Side-chain substitutions in a minibinder against an Alistipes DUF2867 domain-containing protein

The site on the DUF2867 domain-containing protein from Alistipes posed a problem of mixed chemistry. Its helices presented aromatic and aliphatic side chains among lysines and arginines, so a binder had to cover nonpolar surface while accommodating charges that are costly to remove from water.

Target sequence: MKIHKTDIPPRSLLTPCLPGDYHDCFTYGMTCRRKISPDDLMTAFWTTMPGWLNTLFKLRNALVRPFGLQTDNGDAKQLEKAIRSGRDYRMMSVVGKTDNETVISLDDKHLKAYLSVYAEAREIHLSTLVRYHNRLGFFYFNLIRPFHTLVVKSMFRRIIKAHGL

Starting binder, 77 residues: NSEELKELLAKLIQLFLMLNVGLKELEEDDDDDDDDDKLFTREEKRELKRQARINSPILIVLIIAFYIEIRRQKKKQ

Structure prediction before any mutation:
């Protein structure tokens, strides 16, 4: 299984938003032609999270709860339903869809991240584009940048394997 | 402001947990795959571990500093 870094596809809904403050794209080449729903792959990011990652989110929430921060755990099924129906859910918004692409955004006070799944006959592209709202968003994203790459590639491999690709 | 500091604290805590637990889990998952399926070279994994080792004490200091500042602002109300 080979996942490699590419440019964002020219026909992507993210292309008019380039260059953003940060962007990347990872591409997987399939051996056979496959028709794959972009919504199926996009929702898989949220419904197939490993248990250790869910545990880390719960631990973070417990550590910040004394300060009155409420982070809803969110329901992965409700998030999936929102993505498929084109509705907003918590910080997530569906930015756009085509027959080949689903784009969502995750927006908070410090940065806005766009995530795109673009599915072609033999290739799947996973693109990220980030815009900072403030200097703190800039510093934070630069701290996490190598970790972002690690997590995105690992989750991409995970959903590819789960779909028998 | 106080709400912004709290949200940044949550992000810093998440990053610290990912560097100290998440990285290890991701590395072990990749090490278990066949050589043809690996996402990262040995050198890339070594560099990520080096970054985690350097950055974790910095994150602890920042987390403590943010905690103290949030508590200080609460007392002034």

All structures and effects on binding were computed rather than measured. Each variant was built on the best design so far, termed the baseline, and compared with it.

Relative to the starting design, E3L/V21H/D30G weakened the predicted interaction. Binder H21 reached target W52 as well as L56, but glycine at position 30 removed a salt bridge to target R157, and binder D33 lost its bridge to the same arginine. These losses, with glycine's low helix propensity, may have outweighed the contacts gained.

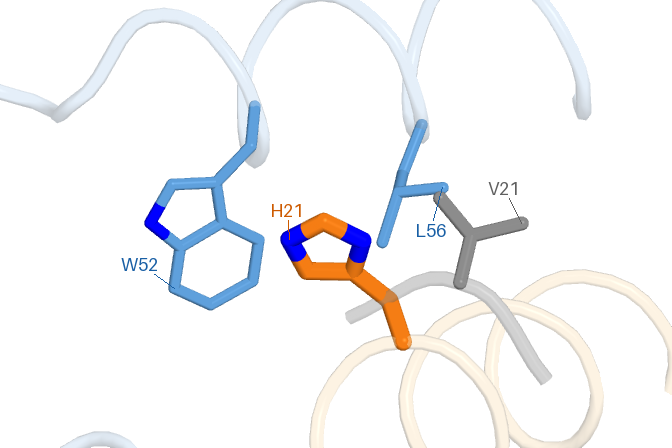
V21H beside target W52 and L56, with the old side chain in gray, the new one in orange and target residues in blue. Here and below, any dashes link polar atoms that lie close in one sampled model; only those that persist from model to model count as bonds in the text.

The L17Y/G22S/Y67Q substitutions sharply decreased predicted affinity. In the baseline, binder L17 lay against target L59 and R60, G22 grazed target W52, L56 and F147, and Y67 rested on target F67. The variant could not be placed reliably on the target, so its contacts offered no explanation.

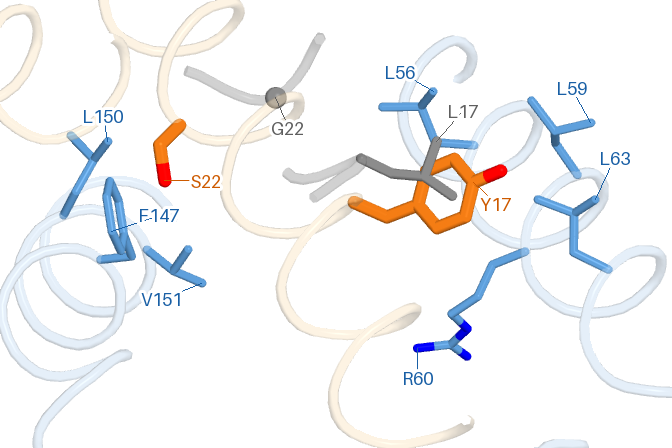
L17Y and G22S with target L56, L59, R60, F147 and L150.

Evaluation of K11M/L23I/E27D placed its modelled binding below the baseline. Binder M11 retained contact with target H110 and Y140 but could not form the lysine's salt bridge to target D108, a possible source of the decline. Binder I23 settled against target F147 and L150, while position 27 remained off the interface.

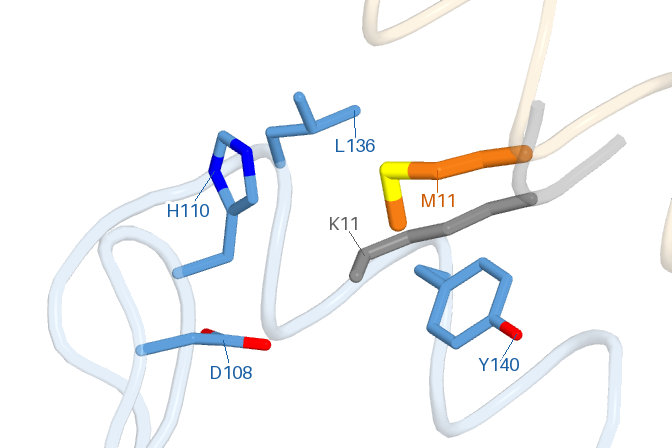
K11M with target D108, H110, L136 and Y140.

With E3D/K6L/L39E, binding was expected to decrease. Binder D3 gained a salt bridge to target K109, and L6 replaced a hydrogen bond to the backbone of target F67 with nonpolar contact. In the binder loop, E39 stayed against target S154 and R157 but lost the leucine's contacts with I3 and K153, including a backbone hydrogen bond. The lost hydrogen bonds may have contributed.

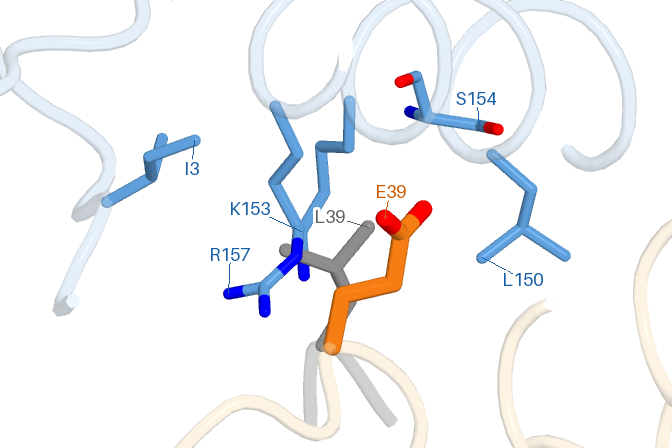
L39E with target I3, L150, K153, S154 and R157.

Compared with the baseline, Q14E/V21F/A52M strengthened the predicted interaction. Where binder V21 had met only target L56, F21 spanned W52, T55, L56 and L59. On the second binder helix, M52 reached target P146, F147 and L150, whereas alanine had made no lasting contact. Binder E14 kept target R60 but lost F57. Broader nonpolar coverage was a plausible cause, although the substitutions were not separated here. All three entered the baseline.

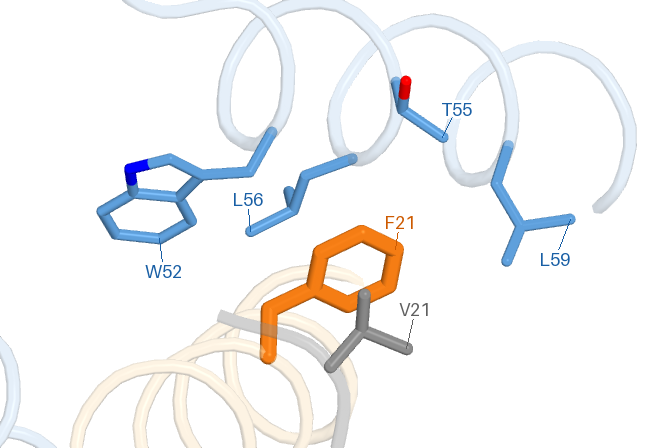
V21F with target W52, T55, L56 and L59.

Introducing L15M/M18L/L26T greatly reduced computed affinity. Binder L15 had contacted target Y140 and I144, M18 had bridged target L56, F57, I144 and F147, and L26 had covered target L150. No dependable binding arrangement emerged for the variant. This nonpolar stretch may have required particular side-chain shapes, but the effect could not be assigned to one position.

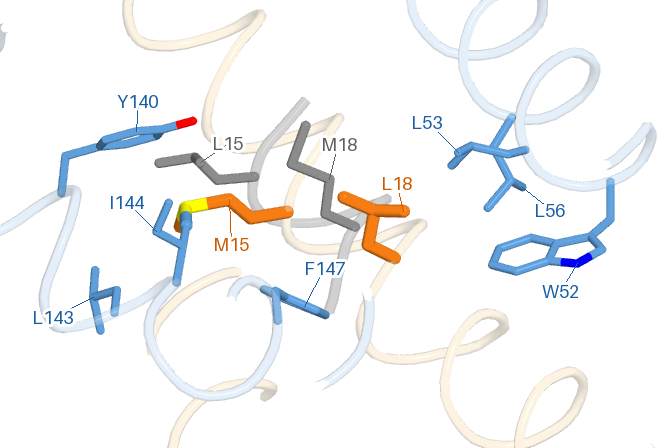
M18L and L15M with target W52, L56, Y140, I144 and F147.

The D36E/F40D/M52F variant ranked far below the baseline in predicted binding. Binder F40 had rested on target T149, L150 and K153, whereas D40 only brushed K153. Binder F52 kept none of the methionine's contacts, E36 made no persistent contact, and the binder shifted on the target. Uncovering the surface around target L150 from two directions probably contributed.

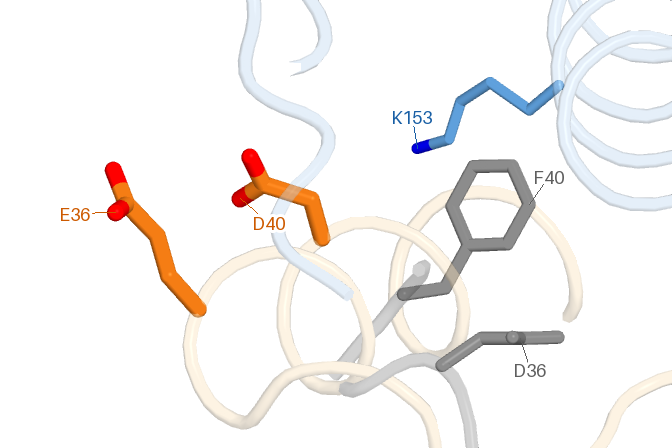
F40D and D36E with target K153, the earlier binder superimposed on the new pose.

For F21L alone, binding was expected to fall. Binder L21 contacted only target L56, giving up W52, T55 and L59. Because both side chains are hydrophobic, the result suggested that the reach and broad face of the ring mattered at this position.

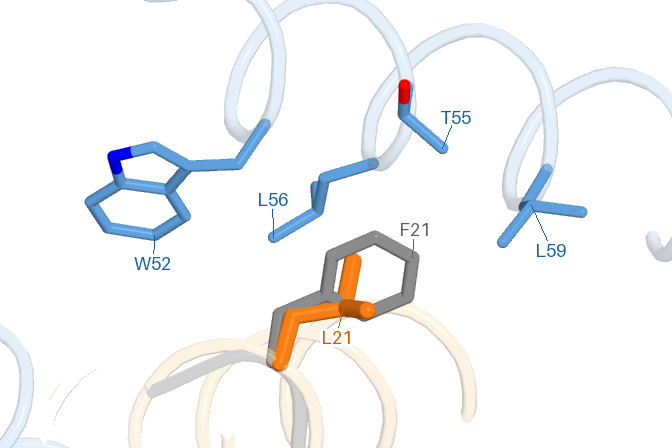
F21L with target W52, T55, L56 and L59.

Against the baseline, D33W/D36Y/L39G made the modelled interaction weaker. Binder W33, like the aspartate before it, found no stable partner, while Y36 reached target K161. Binder G39 preserved the backbone hydrogen bond to target K153 but lost the leucine's packing against K153, S154 and R157, hinting that the hydrogen bond alone was insufficient.

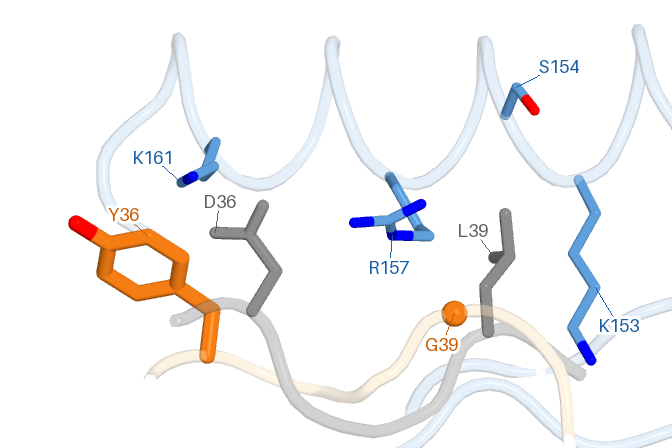
D36Y and L39G with target K153, S154, R157 and K161.

The E7Y/L19K/F21Y substitutions lowered predicted affinity substantially. Binder Y7 exchanged a salt bridge to target K109 for contact with H110, and K19 brought a charge close to nonpolar target L143. Binder Y21 met the same residues as the phenylalanine, and E14 gained a salt bridge to target R60. The lost ion pair and the poorly matched lysine were possible causes, though a cost from the hydroxyl at position 21 could not be excluded.

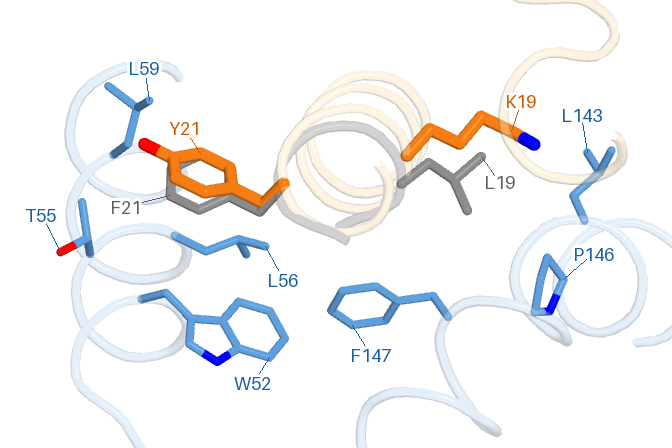
F21Y and L19K with target W52, T55, L56, L59, L143, P146 and F147.

Assessment of L8T put its predicted binding above the baseline. Binder L8 had only skimmed target H110, and T8 similarly skimmed target Y140, while elsewhere binder E14 formed a salt bridge to target R60. A smaller, polar residue may have suited the rim of the interface, but its own contacts did not explain the gain. L8T was carried forward.

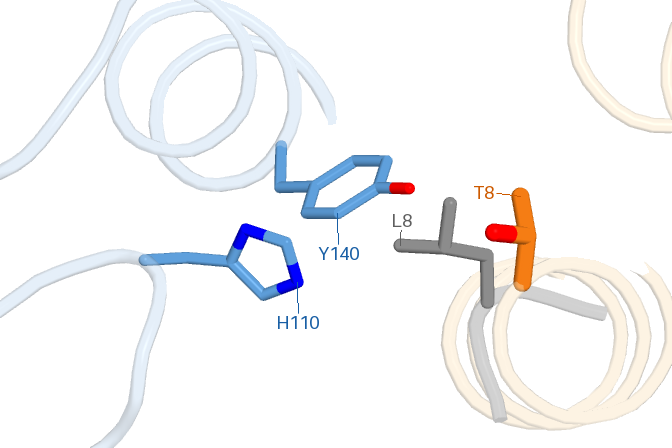
L8T with target H110 and Y140.

Once K11M/E25V/D32I was introduced, binding was expected to drop steeply. Binder M11 added target L136 to its contact with Y140, V25 added target L150 to its contact with W52, and position 32 stayed out of contact. Binder L17 lost target L56. These modest differences did not account for so large a decline, which may have reflected the replacement of three charged residues with nonpolar ones.

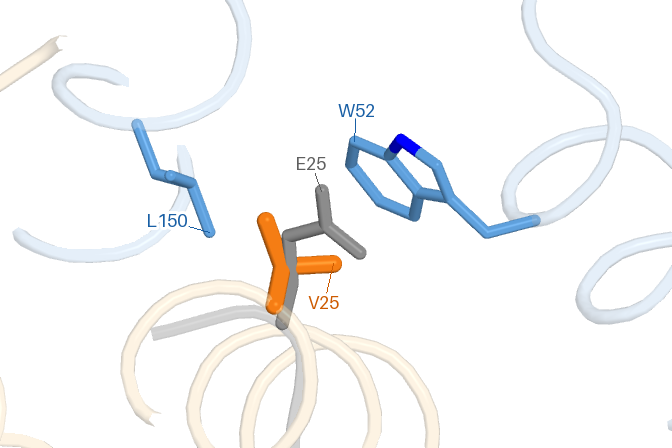
E25V with target W52 and L150.

Relative to the baseline, L23I left the predicted interaction about as strong as before. Neither side chain engaged the target consistently, and a new backbone hydrogen bond between binder D36 and target M1 brought no evident benefit. The substitution was not retained.

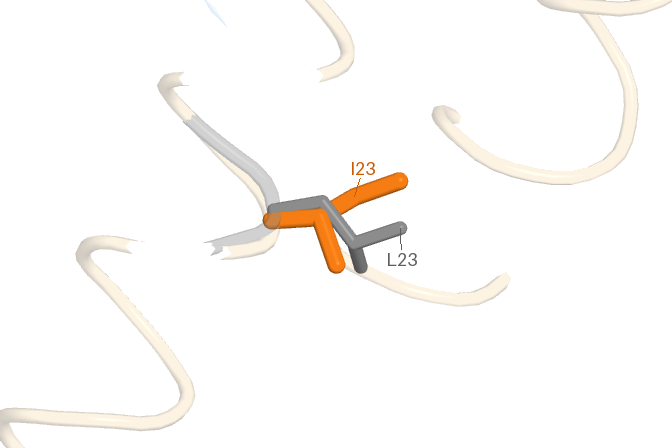
L23I, with no target residue near enough to be drawn.

On its own, K11M decreased computed affinity. Binder M11 kept target Y140 and added L136, but the salt bridge between binder E14 and target R60 disappeared. The lysine may have offered favorable electrostatics near target D108, although this baseline lacked a direct bridge between them.

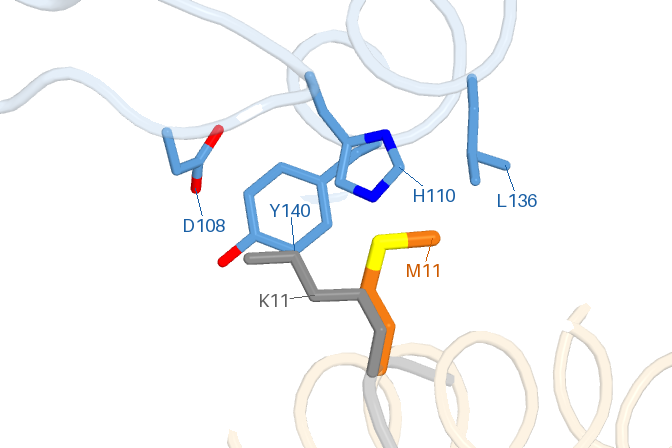
K11M as a single substitution, with target D108, H110, L136 and Y140.

The L19M variant ranked about level with the baseline in modelled binding. Binder position 19 moved from target I144 to P146, binder K11 regained its salt bridge to target D108, and binder L59 lost target L143. Gains and losses appeared to offset each other, and the baseline was kept.

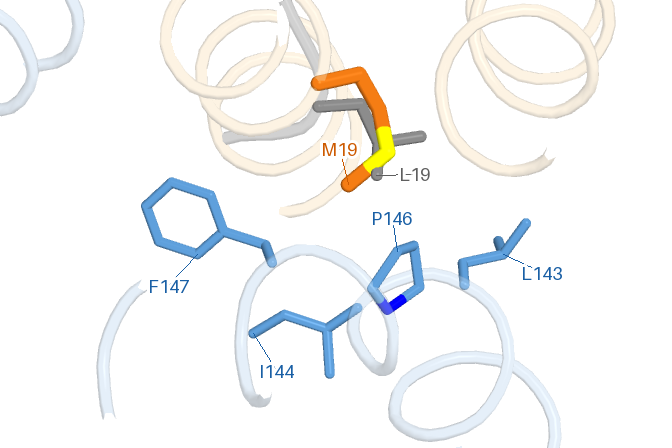
L19M with target L143, I144, P146 and F147.

The best design carried L8T/Q14E/V21F/A52M and was predicted to bind far better than the starting binder, with a confidently modelled interface.

Final sequence: NSEELKETLAKLIELFLMLNFGLKELEEDDDDDDDDDKLFTREEKRELKRQMRINSPILIVLIIAFYIEIRRQKKKQ

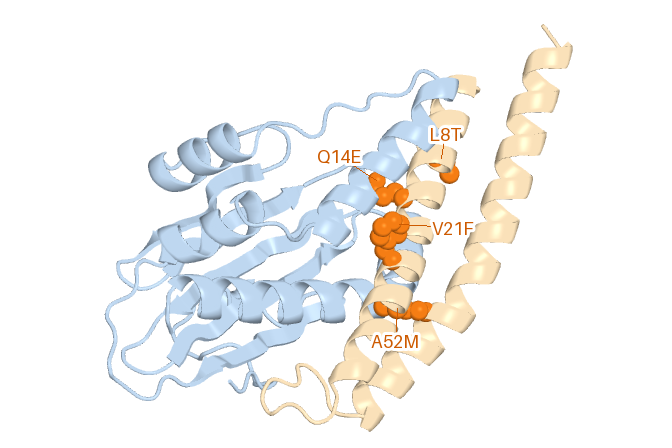
The final complex, with the target in pale blue, the binder in pale orange and side chains that differ from the start as orange spheres.

Overall, the predictions favored broad, closely fitted nonpolar coverage of the target helices. The clearest preference was at binder position 21, where phenylalanine spanned target W52, T55, L56 and L59 and outperformed leucine. Evidence from combined substitutions supported binder L15, L17 and M18 across target L56, L59, Y140 and I144, binder F40 and M52 around target L150, and binder L39 against target K153, S154 and R157.

At the margins, the predictions favored polar side chains: threonine at binder position 8, lysine at 11 and, less certainly, glutamates at 7 and 14 paired with target K109 and R60. Conservative nonpolar exchanges were tolerated at binder positions 19 and 23. The predictions argued against methionine at 11 and, with the caution due to grouped substitutions, against placing charges at 19, 39 or 40, reshaping the central nonpolar side chains, or trading peripheral charges for hydrophobic residues simply to add contact.